User: The target is a DUF7718 domain-containing protein from an unclassified Curtobacterium.
Target sequence: MRLDHRLYRADGRLVDFALIVIALQLDGAWREVARVDCCHGHVHLHHEDGTVSSIGPLHRVADVAEHLDAALVRLTAYAVTIRDMRGSDD
The starting design is an antibody Fv, each chain numbered sequentially from its first residue.
Starting VH and VL: VH: EVQLQQSGADLVKPGASVKLSCTASGFTIINDRMHWVKQRPEQGLEWIGRINVKKGKTKYDPKFQGKATITTDTSSNTAYLQLSSLTSEDTAVYYCASIPIGTPGYKHYWGQGTSVTVSS VL: DIQMTQSPASLSASVGETVTITCRASGNIRYHLAWYQQKQGKSPQLLVYSALFLADGVPSRFSGSGSGTQYSLKINSLQPEDFGSYYCQHNYGGSWTFGGGTKLEIK

Modelled complex:
């Protein structure tokens, strides 16, 4: 799995981000399996099945960097659990 | 509305068997693992086992090997827990839970529980 | 065979306080951990999955943290509706292991 970043800065301050987990599929293509992004004043997790979970509100531009740091840690945990479950045999 | 509906309370004699049911509505169980959990009065949660519904493959906690049997009937969208050779130690509430395979459980459903009382 | 040791077994706190419940695994469980809340007479309800993510509809005063062998559930600004029992759960390879639970009582 890979973690791609999309960061936007204004006046040296982080103002927006997307973190995208991509996984190599059996057909050789890399596909998105999870994403955390900022949208409409909230940080969201987009699951592989298309459902969206709210992580929390984004009240100020100054809070964006803190949310990015939290999202990196959380999305790493999520990606590890998904990778291990994809490899799990029943 | 998505739910897991469990069968009603049972009062049973020692040495008998009981078969509990857990029926899903609002989704089909074929792509899920169905789990069963025991909770004795004023005690914690104990995992009994689960079934991969599509594959029919079961796994049990060692404490429940030979005690519990988990099965499903996909045509009725129902999971079952059979408990054999009942003793007073089997008096508990039993929960079913459903988790889509390949997810960390963000879609997660529990039944309301079934009380089983074993008395002479 | 992973064992989960949950502490404390019981906890009494006042409304508005912050409490932390801890779960220690006998080996590295790599974020394969959930937290549940159970009200008396009710089914368990998911609070946290993948160690760090809140389930939908769970108030933001709840948070999960940890890695490796040690994980925590934190409840900021405790509310009257938060009393009940809390369980950690290791969930890996289609198997579950619950911690012993924590009974949280509001003073």
The structures are computer models, and every binding effect is a prediction scored from them, not a measurement. The first candidate pairs two VL swaps, Leu52 to Asn and Phe53 to Lys. What do they do?

Expert: In the parent, VL Leu52 lies against the target's Val73, Arg74 and Ala77, and its backbone hydrogen-bonds to Arg74. VL Phe53 covers the target's Leu45, Ile55, Arg74, Leu75 and Tyr78. The predicted effect of the pair is strongly negative, so the parent stays. The model no longer places either new side chain with confidence. A likely reason is that polar Asn and charged Lys suit this largely nonpolar patch poorly.

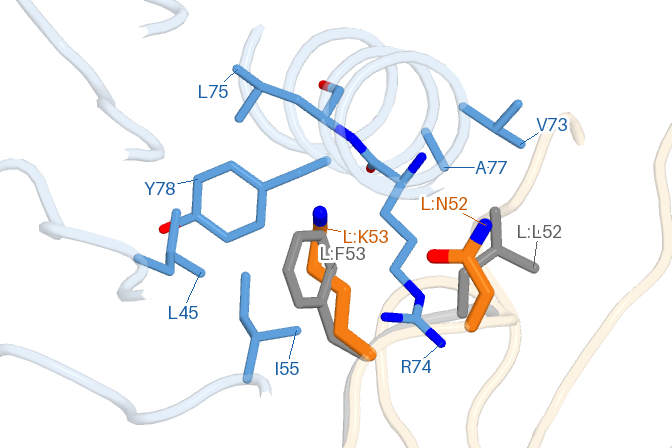
Close-up of VL Leu52 to Asn and Phe53 to Lys near target Leu45, Ile55, Val73, Arg74, Leu75, Ala77 and Tyr78, with old side chains gray, new ones orange and target residues blue. These views use one predicted model apiece and draw its polar contacts as dashes; a bond that most other predictions lack is treated as absent in the text.

User: Next, VH Lys57 to Arg with VL Tyr49 to Phe?

Expert: VH Lys57 rests against the target's Asp90, and VL Tyr49 against its Tyr78. This candidate is predicted to be harmful, and neither swap is kept. Yet Arg57 still meets Asp90, and Phe49 touches the target's His47 as well as Tyr78. Elsewhere, VL Ser50 gains contact with Tyr78 while VL Arg30 loses Val80. These contacts don't clearly explain the drop.

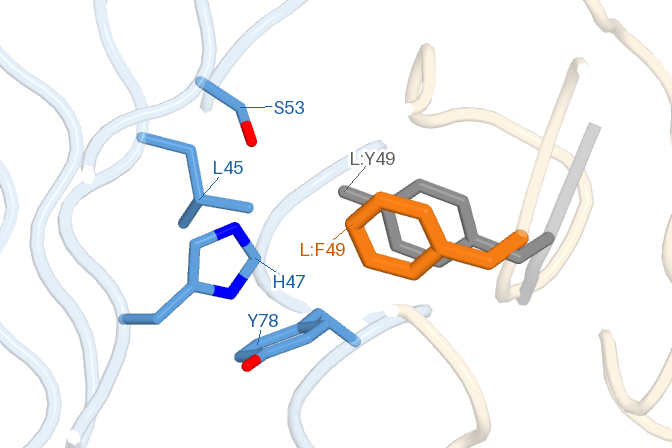
Close-up of VL Tyr49 to Phe, with target residues Leu45, His47, Ser53 and Tyr78.

User: What about VH Asn52 to Val together with VH Lys107 to His?

Expert: VH Asn52 hydrogen-bonds to the target's Asp90 and sits against it; VH Lys107 forms a salt bridge with Asp49. Swapping both is predicted to be harmless, with a score about level with the parent, which stays in place. Val52 only grazes the target's Asp89, while His107 hydrogen-bonds to Thr51. VH Arg33 moves its salt bridge from Asp90 to Asp89, and VH Arg50 and Lys57 let go of Asp90. Perhaps gains and losses roughly cancel.

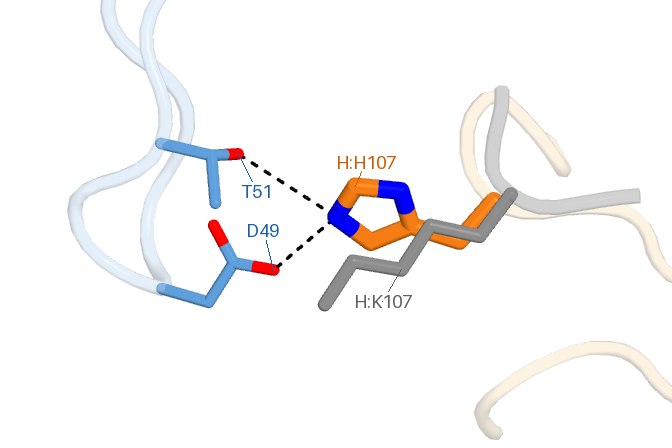
Close-up of VH Lys107 to His, with target residues Asp49 and Thr51.

User: Now VH Tyr106 to Glu, alongside VL Ser50 to Ala?

Expert: VH Tyr106 touches the target's His47 and Tyr78 and hydrogen-bonds to Asp49, while VL Ser50 hydrogen-bonds to Thr81. The candidate scores below the parent, which is retained. Neither new residue is placed with confidence, so the cause is uncertain, but Glu106 would bring a negative charge towards the target's own negative Asp49.

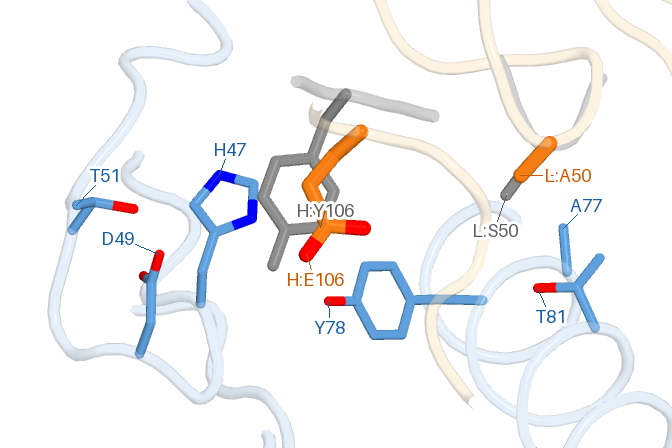
Close-up of VH Tyr106 to Glu and VL Ser50 to Ala, with target residues His47, Asp49, Thr51, Ala77, Tyr78 and Thr81.

User: Then VH Thr103 to Arg and VL His32 to Asn?

Expert: VH Thr103 has only a glancing contact with the target's Met85. VL His32 touches Thr81 and Asp84 and hydrogen-bonds to Asp84. Here the predicted effect is positive, so both swaps carry forward into a new parent. Arg103 forms a salt bridge with the target's Asp49, hydrogen-bonds to His47 and Thr51, and lies against His47 and Tyr78. Asn32 keeps the contacts His32 had. The new positive charge beside Asp49 probably helps, though the two swaps were not tested apart. VH Arg33 also shifts its salt bridge from Asp90 to Asp89.

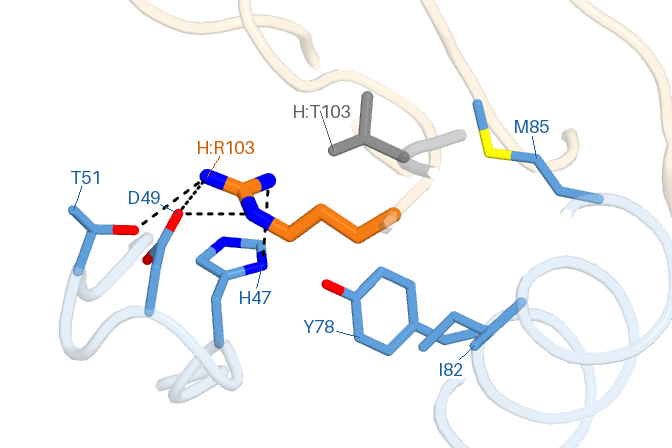
Close-up of VH Thr103 to Arg, with target residues His47, Asp49, Thr51, Tyr78, Ile82 and Met85.

User: From that parent, VL Phe53 to Tyr with VL Gly93 to Pro?

Expert: VL Phe53 now covers the target's Leu45, Ile55, Arg74 and Tyr78; VL Gly93 just brushes Ser88. The pair is predicted to be harmful and is dropped. Tyr53 loses Ile55 but hydrogen-bonds to the backbone of the target's Arg74 and Leu75, and Pro93 sits more fully against Ser88. VH Arg33 and Asn52 return to Asp90, while VH Arg50 loses its salt bridge with Asp89. With gains and losses this mixed, the contacts don't settle the reason.

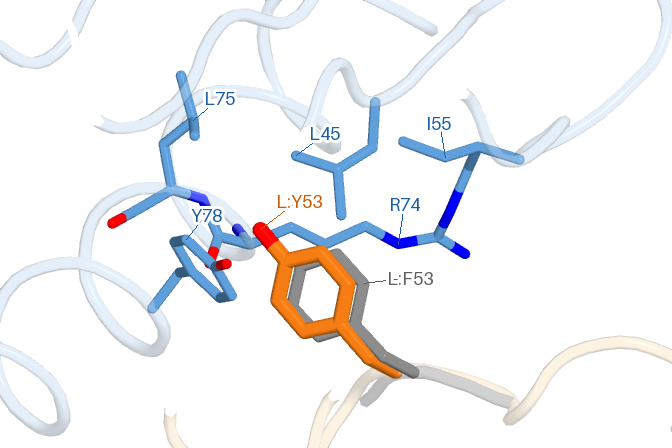
Close-up of VL Phe53 to Tyr, with target residues Leu45, Ile55, Arg74, Leu75 and Tyr78.

User: And VL Tyr92 to Gln with VL Gly93 to Asp?

Expert: VL Tyr92 leans on the target's Asp84, and Gly93 makes slight contact with Ser88. This candidate scores below the parent, so the parent remains. Gln92 has no lasting contact with the target. Asp93 does settle against Ser88, but it probably puts a negative charge near an already acidic loop. VH Arg50 also loses its salt bridge with Asp89.

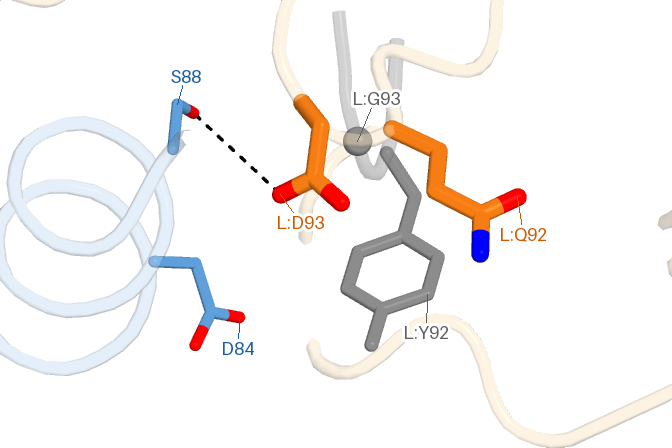
Close-up of VL Tyr92 to Gln and Gly93 to Asp, with target residues Asp84 and Ser88.

User: How about VL Leu52 to Trp and VL Phe53 to Leu?

Expert: VL Leu52 touches the target's Val73, Arg74 and Ala77, and Phe53 its Leu45, Ile55, Arg74 and Tyr78. Together the swaps are predicted to be helpful, and both join the parent. Trp52 holds the same three residues, with a backbone hydrogen bond to Arg74. Leu53 keeps only Arg74 and Tyr78. One plausible reading is that the larger Trp makes up for the smaller Leu, but no candidate separates them.

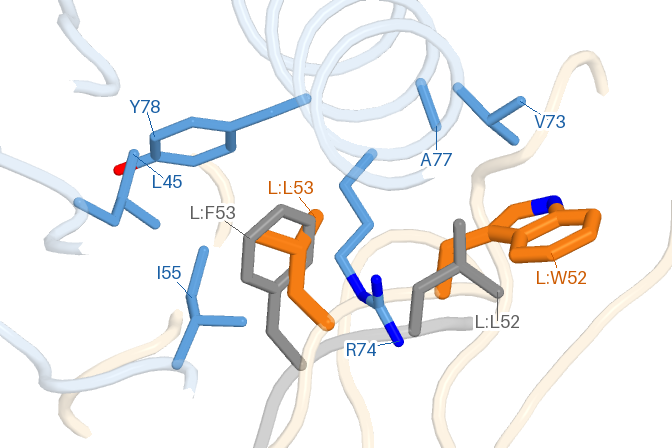
Close-up of VL Leu52 to Trp and Phe53 to Leu, with target residues Leu45, Ile55, Val73, Arg74, Ala77 and Tyr78.

User: Next, VH Asn52 to Leu with VH Lys107 to Gln?

Expert: VH Asn52 hydrogen-bonds to the target's Asp89, whereas Lys107 has no lasting contact in this parent. The predicted effect is strongly negative, and the parent is unchanged. Neither new side chain is placed reliably. Leu52 cannot hydrogen-bond to the acid, but nor could Val52, which came out neutral in the earlier parent, so that loss alone doesn't explain the fall.

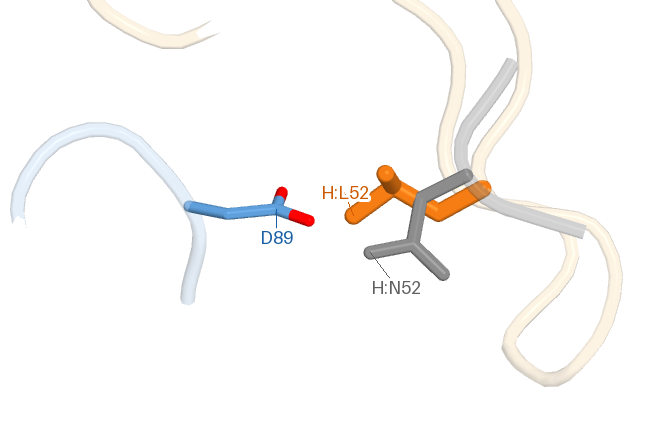
Close-up of VH Asn52 to Leu, with target residue Asp89.

User: VL Tyr49 to Phe again, this time with VL Tyr92 to Leu?

Expert: VL Tyr49 sits against the target's Tyr78, and Tyr92 against Asp84. The candidate scores below the parent and is set aside. Both replacements keep those contacts, and the one listed loss is VL Arg30's touch on Val80. So the contacts say little about why. Phe49 has now appeared in two pairs predicted to be worse, without ever being tested alone.

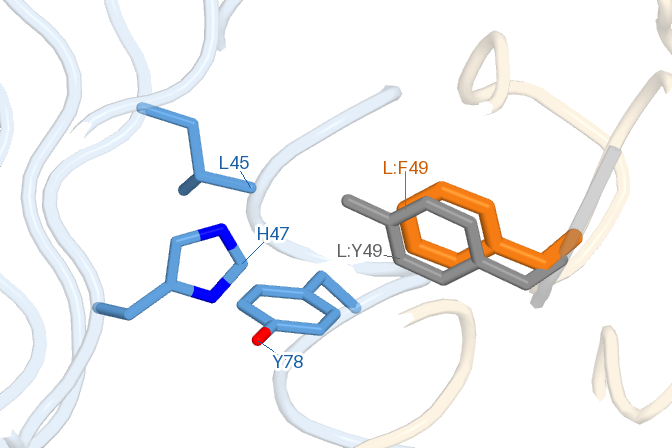
Close-up of VL Tyr49 to Phe, with target residues Leu45, His47 and Tyr78.

User: What of VH Asn52 to Tyr with VL Asn32 to Ser?

Expert: VH Asn52 hydrogen-bonds to the target's Asp89. VL Asn32 touches Thr81 and hydrogen-bonds to Asp84. The pair is predicted to be very harmful, so neither swap is adopted. Tyr52 rests against Asp89 without the hydrogen bond, and Ser32 merely skims Val80. Ser is shorter than Asn, which may be why Thr81 and Asp84 are lost. VL Tyr92 also comes away from Asp84.

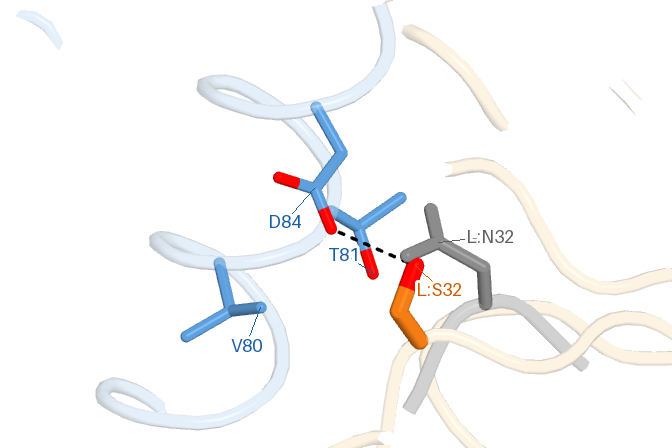
Close-up of VL Asn32 to Ser, with target residues Val80, Thr81 and Asp84.

User: VL Trp52 to Ile, plus VL Asp56 to Tyr?

Expert: VL Trp52 covers the target's Val73, Arg74 and Ala77, with its backbone hydrogen-bonded to Arg74; Asp56 hydrogen-bonds to Ser53. The predicted effect is negative, and the parent stands. Ile52 still reaches Arg74 and Ala77 but loses Val73 and the backbone bond, probably in part because it is smaller. Tyr56 gives up Ser53 for a faint contact with Thr51.

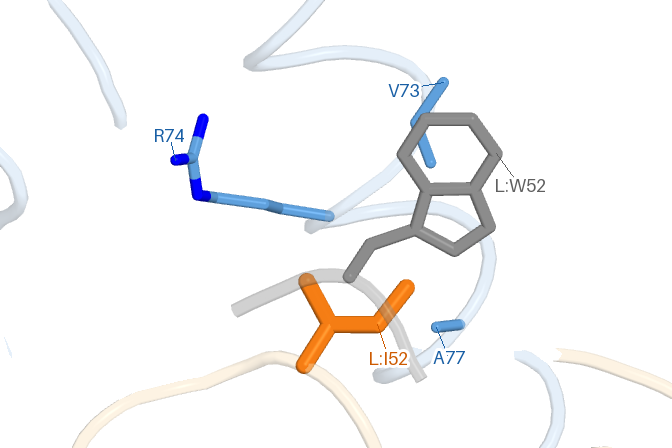
Close-up of VL Trp52 to Ile, with target residues Val73, Arg74 and Ala77.

User: And VL Tyr31 to Phe with VL Ser50 to Leu?

Expert: VL Tyr31 lies on the target's Ala77 and Val80, while Ser50 touches Thr81 and hydrogen-bonds to it. This candidate scores far below the parent, which is kept. The model has no reliable placement for either new residue. Leu50 cannot replace the side-chain hydrogen bond available to Ser, a possible contributor.

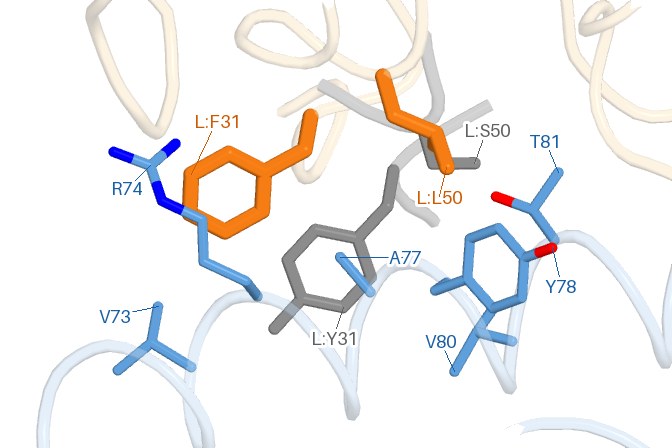
Close-up of VL Tyr31 to Phe and Ser50 to Leu, with target residues Val73, Arg74, Ala77, Tyr78, Val80 and Thr81.

User: VH Tyr106 to Gly, with VL Tyr31 to Trp?

Expert: VH Tyr106 sits against the target's His47 and hydrogen-bonds to Asp49 and Thr51; VL Tyr31 touches Ala77 and Val80. The pair scores above the parent, so Gly106 and Trp31 are both carried forward. Gly106 makes no lasting contact, while Trp31 reaches Thr76 as well as Ala77 and Val80. The larger aromatic surface at 31 may outweigh what is lost at 106, though the swaps were only tried together.

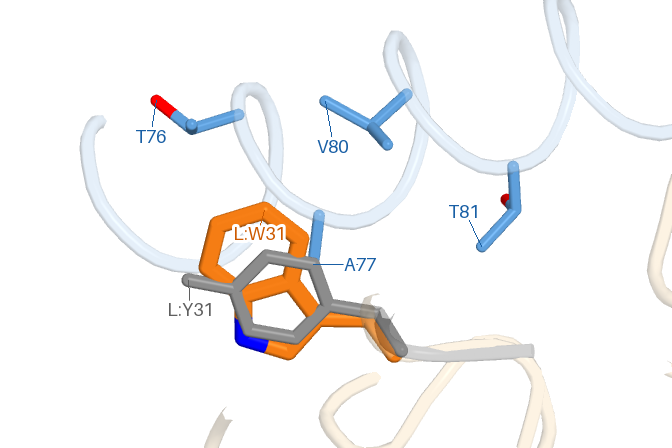
Close-up of VL Tyr31 to Trp, with target residues Thr76, Ala77, Val80 and Thr81.

User: From there, VH Arg50 to Val and VL Arg30 to Gly?

Expert: VH Arg50 forms a salt bridge with the target's Asp90. VL Arg30 forms one with Asp84 and touches Val80, despite lying near the like-charged Arg83. Losing both Args is predicted to be very harmful, and the parent stays. Neither Val50 nor Gly30 keeps a lasting contact. VH Arg33 and Asn52 move from Asp90 to Asp89. The likely reason is the removal of two positive charges facing target acids.

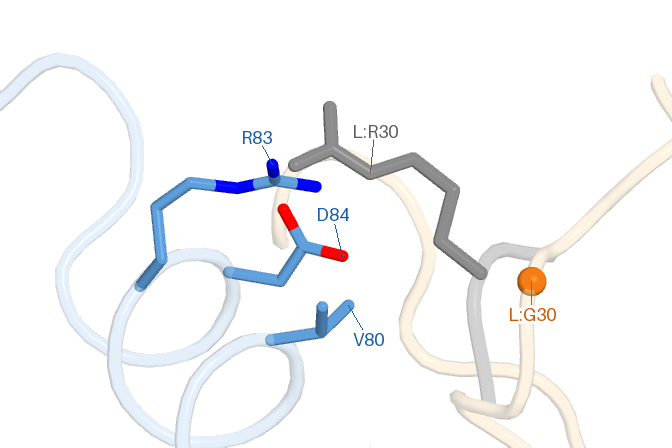
Close-up of VL Arg30 to Gly, with target residues Val80, Arg83 and Asp84.

User: VH Val53 to Pro, with VL Trp31 to His?

Expert: VH Val53 has no lasting contact with the target, while VL Trp31 covers Thr76, Ala77 and Val80. The predicted effect is strongly negative, so both swaps are left out. Pro53 makes no lasting contact either, and His31 keeps only Ala77. His is smaller and more polar than Trp, which probably costs coverage here. VH Asn52 also loses Asp90, so Pro53 can't be cleared of blame.

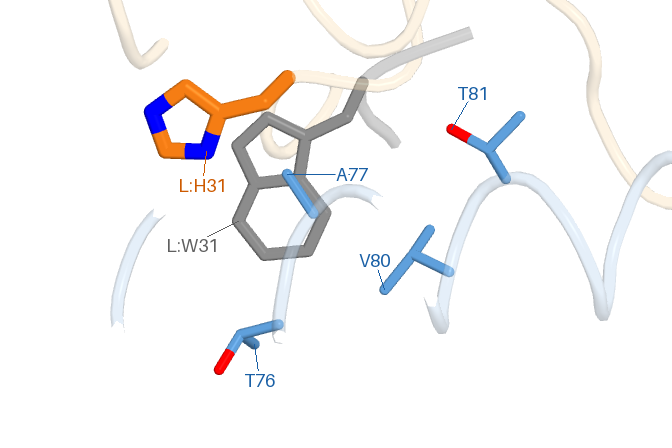
Close-up of VL Trp31 to His, with target residues Thr76, Ala77, Val80 and Thr81.

User: And VH Arg50 to Lys with VL Tyr49 to Lys?

Expert: VH Arg50 holds the target's Asp90 by a salt bridge, and VL Tyr49 sits against Tyr78. The candidate is predicted to be harmful, and the parent is unchanged. Neither Lys makes a lasting contact, so keeping the positive charge at 50 does not keep the salt bridge. VH Arg103 also loses His47, Asp49 and Thr51. At 49, exchanging an aromatic for a charged chain probably suits Tyr78 poorly.

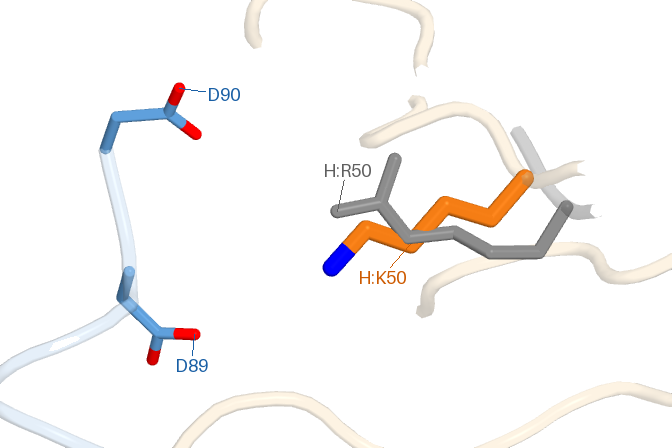
Close-up of VH Arg50 to Lys, with target residues Asp89 and Asp90.

User: Which design is the overall best, and what does this target want from a binder?

Expert: The best is the parent that already carries VH Thr103 to Arg and Tyr106 to Gly, and VL Tyr31 to Trp, His32 to Asn, Leu52 to Trp and Phe53 to Leu. It is predicted to score far above the start, with moderate confidence in its modelled interface.
Final VH and VL: VH: EVQLQQSGADLVKPGASVKLSCTASGFTIINDRMHWVKQRPEQGLEWIGRINVKKGKTKYDPKFQGKATITTDTSSNTAYLQLSSLTSEDTAVYYCASIPIGRPGGKHYWGQGTSVTVSS VL: DIQMTQSPASLSASVGETVTITCRASGNIRWNLAWYQQKQGKSPQLLVYSAWLLADGVPSRFSGSGSGTQYSLKINSLQPEDFGSYYCQHNYGGSWTFGGGTKLEIK

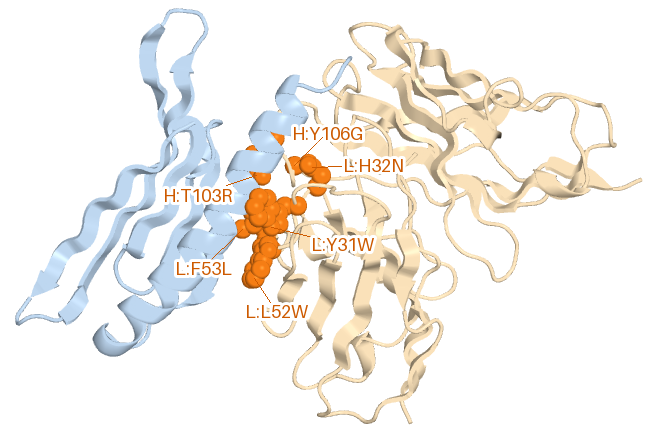
The whole final complex, target pale blue and binder pale orange, with side chains that differ from the start shown as orange spheres.

The predictions favor two kinds of surface. Facing the target's acids, the binder wants positive charge: VH Arg33 and Arg50 at Asp90, Lys57 at Asp89, Arg103 at Asp49, and VL Arg30 at Asp84. Both pairs that replaced Arg50, with Val or Lys, are predicted to be worse. Avoid adding acids here; Glu106 and Asp93 each came in a losing pair.

Against the target's helix, from Val73 to Val80, the binder wants broad, mostly nonpolar side chains. Trp is favored at VL 31 and 52, and Leu is accepted at 53 beside Trp52. Avoid His at 31, and Asn or Ile at 52. Tyr49 is best kept beside Tyr78, since Phe and Lys there both appear only in losing pairs.

Small polar residues matter between these surfaces. VL Asn32 and Ser50 reach Thr81, and Asn32 also reaches Asp84; Ser at 32, and Ala or Leu at 50, belong to losing pairs. VH Asn52 is the safe choice near Asp89 and Asp90, though Val there looked neutral in the starting design. Because every candidate changed two residues at once, these are leanings about each position, not proof.